Editing an antibody Fv against a DUF1971 protein

The target is a bacterial DUF1971 domain-containing protein, possibly one domain of a longer chain. The site combines a short helix, the loops around it and parts of nearby strands.

Target sequence: MSAPTPYRSTPVFDQDTLPAALRARHTTKAGVWGVIRVLEGELRLTILEPPSEVVITPGNPAVILPQQPHLVTPLGPMRMQVDFYDEAPN

The starting binder is an antibody Fv: VH: QITLKESGPTLVKPTQTLTLTCTFSGFSISAYETLVSWIRQPPGKALEWLASIFGNDFKLYNPSLKSRLTVTKDTSKNQVVLTMTNMDPVDTATYYCARLRYTGFDYWGQGTLVTVSS VL: DIQMTQSPSSLSTSVGDRVTITCRASQDIDDFLAWYQQKPGKAPKLLIYDADDLQSGVASRFSGSGSGTDFTFTISSLQPEDVATYFCQQALYTPITFGQGTKLEIK

Computed backbone of the complex, before any changes:
């Protein structure tokens, strides 16, 4: 089977343009995975249930499961983008 | 039960500084989970977002009003305070505080009408 | 700033009718859209978030659809208590912006 491709992606955001909604608790819709890619700098991903954190760096994307509560926090200047999948990306 | 309530003066003279306090209960603004915003509505007009503040003290302001706005919080008192300088009659509006959750404001205060008049 | 343009500006229809209100964003806002109901002298009430997710406690006759720039709000069967102004709001870009509203009345 070929690797999944995203059906949609956000604009590229930086530490100033990252929407308020993504900086506080939110989820993807049912059946939707997100892949957070950091293009430059560092971004902290906080998973709320169960609690955990990871720092996302260039080349080391993070996966958000459908309906998984989370938020992101810039750790200084950064650029990032989220890709959305309607099937598991890995 | 989640509630928010705005308090402060209802009449302000032009050039004065407006200070409004949002007192809320049933949730905490601490850490990452929600944010509190100030939104106003001039009589008969669309809502206008003013500012938001997070539990980690990150703040967002409407760029058109940023030089006049300050938002602060006191987490221990469950309060968020808006200060708006140099008030003008065009700033007459109902001022709301509301909780933003993802893309929508799910809980609102009742609003307080602030009239700016000589 | 993202302009949110609603259509129609007012609407008069009968109890039981299907109501459709549209909202167009001046640029792509993905699904970062909410719909509100506001009655005179009251604070807005959130009905729909994420373009199509129903807020808890909101009647199932209300629904939303769309993504990108074009969004639709629907009341499947109008009830007398639905007389209000309805408006959309985007949350992808700063500043958060609201539509001017659609006033809904019963004939």
């Amino acid at each position: 089977m070929s690797a999944p491709t995203p059906y949609r992606s956000t604009p590229v955001f930086d530490q100033d343009t990252l929407p308020a909604a993504l900086r506080a608790r939110h989820t993807t819709k049912a059946g939707v995975w997100g892949v957070i890619r950091v293009l430059e700098g560092e971004l902290r991903l906080t998973i709320l249930e169960p609690p955990s954190e990871v720092v996302i760096t260039p080349g080391n994307p993070a996966v958000i499961l459908p309906q998984q509560p989370h938020l992101v926090t810039p750790l200084g200047p950064m650029r990032m983008q989220v890709d959305f999948y309607d099937e598991a990306p890995n | 039960q989640i509630t928010l309530k705005e308090s402060g003066p209802t009449l302000v003279k032009p050039t004065q500084t407006l200070t409004l306090t949002c007192t809320f209960s049933g949730f905490s603004i601490s850490a990452y989970e929600t944010l509190v915003s100030w939104i106003r509505q001039p009589p008969g007009k669309a809502l206008e977002w003013l500012a938001s503040i997070f539990g980690n003290d990150f703040k967002l302001y409407n760029p058109s009003l940023k030089s006049r706005l300050t938002v602060t919080k006191d987490t221990s008192k469950n309060q968020v305070v808006l200060t708006m300088t140099n008030m003008d009659p065009v700033d007459t509006a109902t001022y709301y505080c509301a909780r933003l959750r993802y893309t929508g404001f799910d809980y609102w205060g009742q609003g307080t009408l602030v009239t700016v008049s000589s | 700033d993202i302009q949110m343009t609603q259509s129609p500006s007012s609407l008069s229809t009968s109890v039981g009718d299907r109501v459709t209100i549209t909202c167009r964003a001046s640029q792509d806002i993905d699904d970062f859209l909410a719909w509100y109901q506001q009655k005179p002298g009251k604070a807005p009430k959130l009905l729909i978030y994420d373009a199509d997710d129903l807020q808890s406690g909101v009647a199932s006759r209300f629904s939303g659809s769309g993504s990108g720039t074009d969004f639709t709000f629907t009341i499947s069967s109008l009830q007398p208590e639905d007389v209000a102004t309805y408006f959309c709001q985007q949350a992808l870009y700063t500043p958060i912006t609201f539509g001017q509203g659609t006033k809904l009345e019963i004939k």

Numbering runs sequentially along each chain. Binder residues are marked VH or VL, and unmarked residues belong to the target. All structures and binding effects here are model predictions, so experiments might show something different. Each mutant is built on and compared with the incumbent, the best design so far.

1. What does Y to F at position 32 of VH do? The mutant is about level with the incumbent. This CDR-H1 tyrosine rests against T46 and L71 and shares a backbone hydrogen bond with R25. Phenylalanine loses that bond but adds L48 to its packing, apparently an even trade.

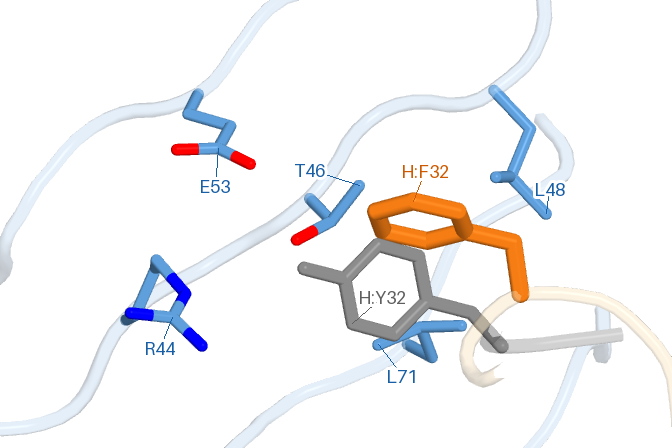
Y to F at position 32 of VH, with the old side chain gray, the new one orange, and target residues including T46, L48 and L71 blue. Dashes in these pictures mark polar contacts in a single prediction; the description keeps to bonds found in a majority of the models.

2. How does D to R at position 30 of VL fare? It is far inferior by the score. The CDR-L1 aspartate forms a salt bridge with R8, whereas the arginine cannot be placed reliably. Repulsion between two positive charges is the likely cause.

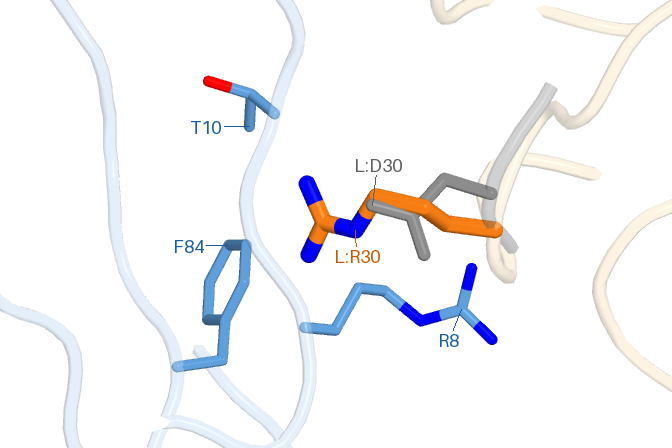
D to R at position 30 of VL, with target R8, T10 and F84.

3. What about A to L at position 91 of VL? By the score, this mutant is inferior. The CDR-L3 alanine only grazes P19, while leucine presses against A21, and VH E33 gains contact with R25. The added contacts do not explain the decline, though crowding is possible.

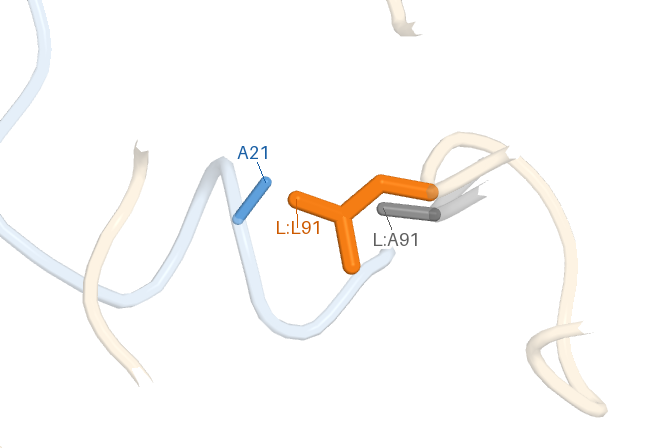
A to L at position 91 of VL, with target A21.

4. What follows from Y to I at position 93 of VL? The result is inferior by the score. Tyrosine, in CDR-L3, brushes P11, and isoleucine brushes P11, F13 and P19, while VH L60 picks up R23. These contacts offer no clear explanation.

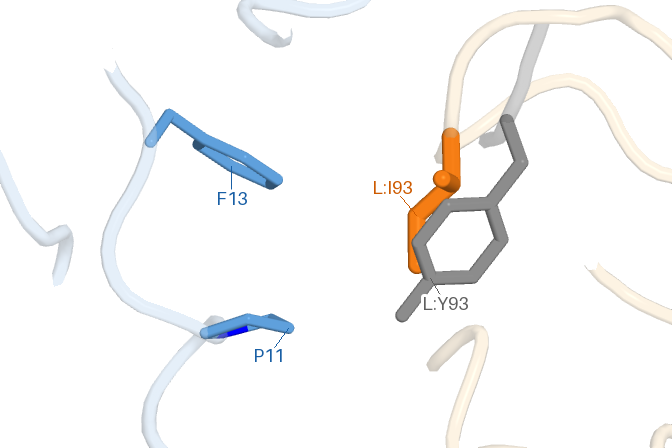
Y to I at position 93 of VL, with target P11 and F13.

5. Does D to I at position 53 of VL matter? The score is essentially unchanged. A CDR-L2 salt bridge with K29 becomes packing against that lysine, and VH E33 gains contact with R25. VL D31 and VL D52 also pair with K29, which may make this charge dispensable.

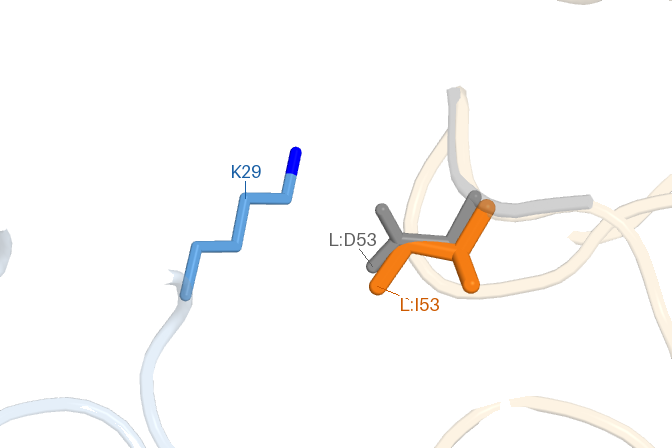
D to I at position 53 of VL, with target K29.

6. Where does F to L at position 32 of VL land? It proves inferior by the score. The CDR-L1 ring lies against A21 and L22 in the target's helix, but leucine scarcely reaches A21. The smaller side chain probably leaves this hydrophobic patch poorly covered.

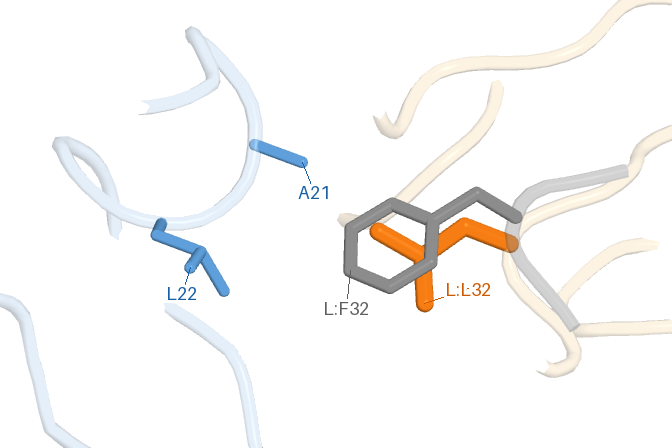
F to L at position 32 of VL, with target A21 and L22.

7. What comes of Y to E at position 32 of VH? The mutant roughly ties the incumbent. Tyrosine's packing and backbone bond give way to glancing contacts with R23, A24, R44 and L71. VH E33 now leans on R25, perhaps offsetting the loss.

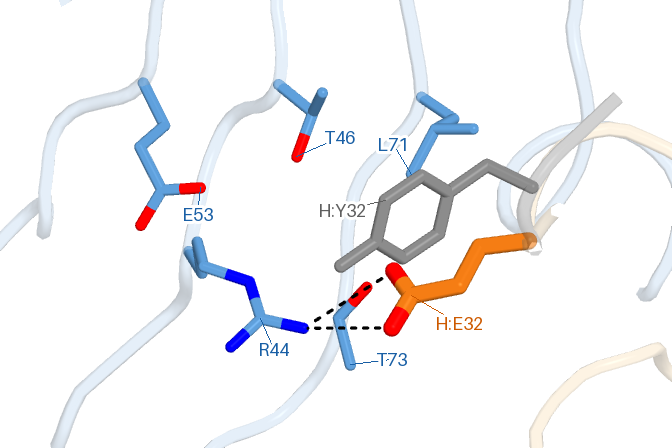
Y to E at position 32 of VH, with target R44, T46 and L71.

8. And Y to I at position 32 of VH? This mutant is superior by the score and becomes the incumbent. Of tyrosine's contacts, isoleucine keeps only L71, and VL D31 loses its K29 salt bridge. However, VH E33 takes over the backbone bond to R25 and settles against R25 and L48. Isoleucine, branched close to the backbone, may position its neighbour better than tyrosine, phenylalanine or glutamate does.

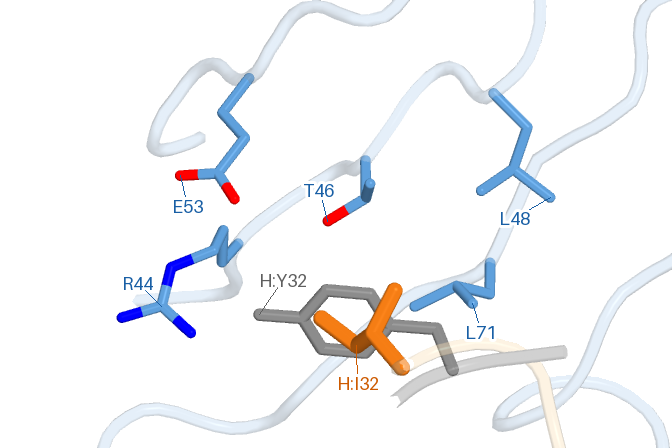
Y to I at position 32 of VH, with target T46, L48 and L71.

9. What happens with E to T at position 33 of VH? By the score, it is far inferior. The CDR-H1 glutamate holds R25 through both a salt bridge and a backbone hydrogen bond. Threonine keeps the packing against R25 and L48 and adds L71, but makes neither polar link. That loss probably matters most, although contacts also shift elsewhere.

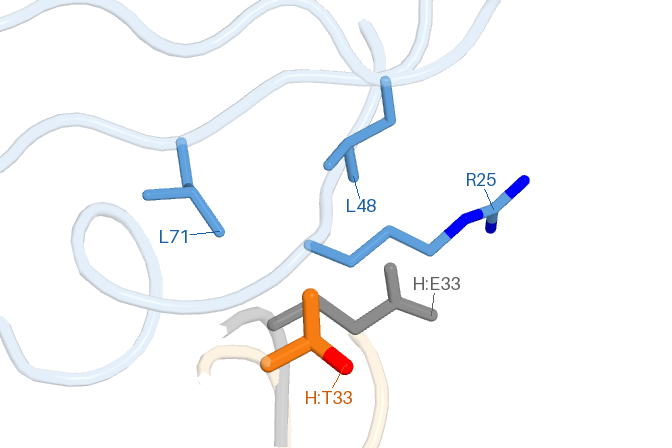
E to T at position 33 of VH, with target R25, L48 and L71.

10. How does F to D at position 54 of VH compare? It comes out about even, so the incumbent stays. The CDR-H2 ring lies against A20 and R23, whereas aspartate forms a salt bridge with R23. Arginine offers both a packing surface and a charge, and either seems usable here.

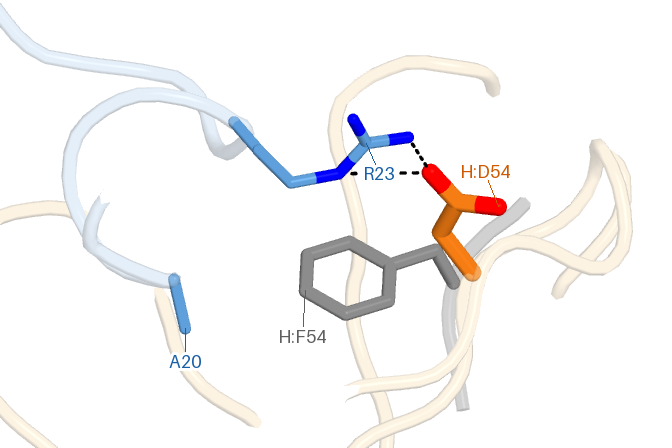
F to D at position 54 of VH, with target A20 and R23.

11. What does E to H at position 33 of VH do? The mutant is inferior by the score. Histidine still touches R25 but gives up the salt bridge, the backbone bond and L48. New links elsewhere, including a hydrogen bond from VH Y102 to R25, apparently cannot compensate. As with threonine, packing seems a poor substitute for glutamate's polar grip.

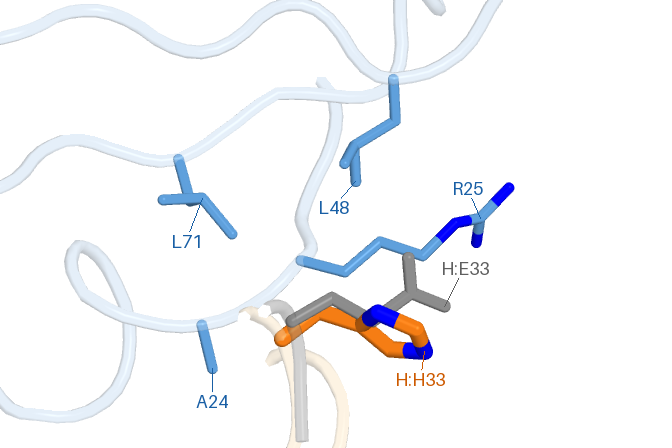
E to H at position 33 of VH, with target R25 and L48.

12. Does R to Y at position 101 of VH change things? The score hardly moves, and the edit is not kept. The CDR-H3 arginine lies against R25 despite their like charges. Tyrosine keeps that contact and adds a hydrogen bond to R25, while VH L35 loses A20. The repulsion may cost little.

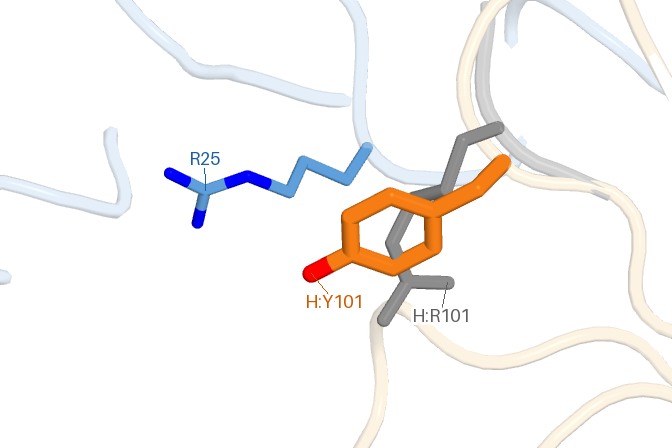
R to Y at position 101 of VH, with target R25.

13. What about T to Y at position 94 of VL? It is far superior by the score and becomes the incumbent. The CDR-L3 threonine has no consistent contact with the target. Tyrosine lies along L18, P19 and A20 and hydrogen-bonds to the backbone of L18 and A20. Its ring and hydroxyl plausibly fill unused space at the start of the helix. Meanwhile, VH Y102 gains A21 but loses T27 and a backbone bond to R25.

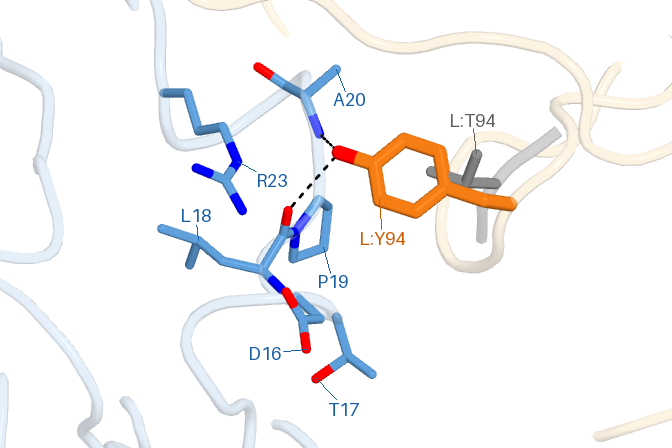
T to Y at position 94 of VL, with target L18, P19 and A20.

14. How does R to T at position 101 of VH fare? The result is far inferior by the score. Arginine rests against R25, but threonine has no dependable modelled position. Since tyrosine is tolerated in the earlier mutant, this spot may need size more than charge.

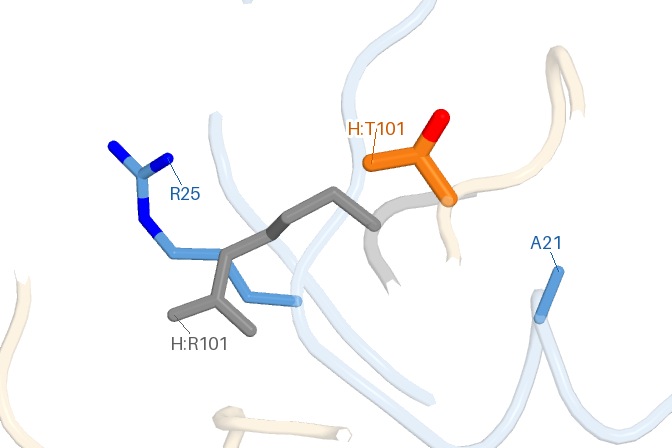
R to T at position 101 of VH, with target A21 and R25.

15. What follows from Y to N at position 102 of VH? Superior by the score, this mutant takes over as incumbent. The CDR-H3 tyrosine touches A21 and H26. Asparagine keeps H26, restores the backbone bond to R25 and hydrogen-bonds to the backbone of T27. A21 now meets VH L100 and loses VL F32. An amide seems well suited to this stretch of target backbone.

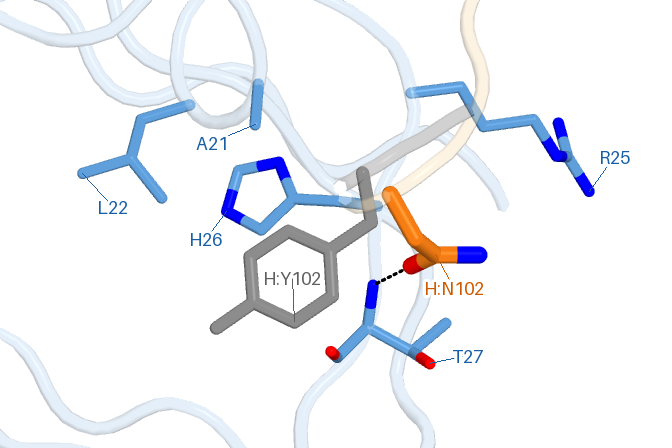
Y to N at position 102 of VH, with target R25, H26 and T27.

16. Where does L to H at position 92 of VL land? It is far inferior by the score. Both side chains reach F13 from CDR-L3, and the only contact lost is between VL Y94 and T17. That hardly explains so large a drop, though polar histidine may be a poorer partner for F13.

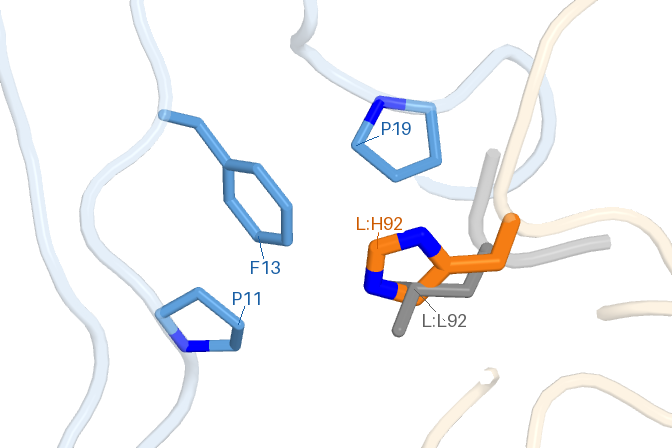
L to H at position 92 of VL, with target P11, F13 and P19.

17. What comes of N to Q at position 102 of VH? It is on a par with the incumbent, which stays. Glutamine retains the H26 contact and the bond to T27 but drops the backbone bond to R25. The T27 bond, which both amides make and tyrosine lacks, may be the more useful one.

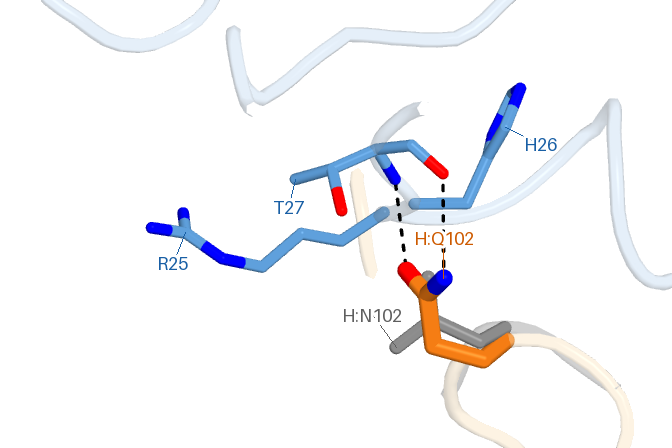
N to Q at position 102 of VH, with target R25, H26 and T27.

18. Does D to L at position 53 of VL matter? The score stays much the same, and aspartate is retained. Like isoleucine, leucine swaps the K29 salt bridge for packing, again suggesting that the neighbouring aspartates supply enough charge.

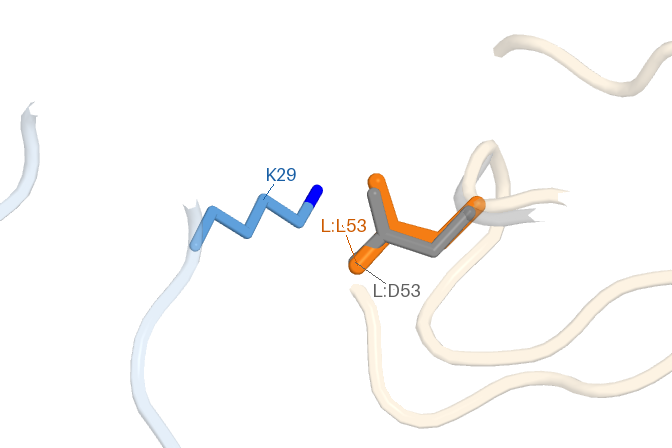
D to L at position 53 of VL, with target K29.

The best design overall is mutant 15, far superior to the start by the score and with a confidently predicted interface. It carries Y to I at position 32 and Y to N at position 102 of VH, plus T to Y at position 94 of VL.

Final design: VH: QITLKESGPTLVKPTQTLTLTCTFSGFSISAIETLVSWIRQPPGKALEWLASIFGNDFKLYNPSLKSRLTVTKDTSKNQVVLTMTNMDPVDTATYYCARLRNTGFDYWGQGTLVTVSS VL: DIQMTQSPSSLSTSVGDRVTITCRASQDIDDFLAWYQQKPGKAPKLLIYDADDLQSGVASRFSGSGSGTDFTFTISSLQPEDVATYFCQQALYYPITFGQGTKLEIK

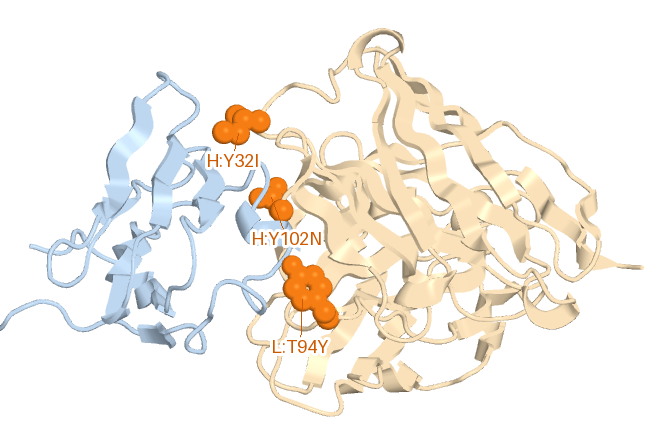
The final complex, with the target pale blue, the binder pale orange and side chains that differ from the start as orange spheres.

So what does this target want? Around its helix and the preceding loop, the predictions favor hydrophobic cover: a ring at VL 32 against L22, leucine at VL 92 against F13, and tyrosine at VL 94 reaching the backbone of L18 and A20. They also favor acids facing two arginines, with VL D30 at R8 and VH E33 at R25, the latter apparently helped by VH I32. In CDR-H3, they prefer a large side chain at VH 101 beside R25 and an amide at VH 102 for the backbone of T27. VH 54 and VL 53 accept either a salt bridge or packing.

For predicted binding, the things to avoid are reversing the charge at VL 30, replacing the glutamate at VH 33, shrinking VH 101, VL 32 or VL 93, enlarging VL 91, and putting histidine at VL 92.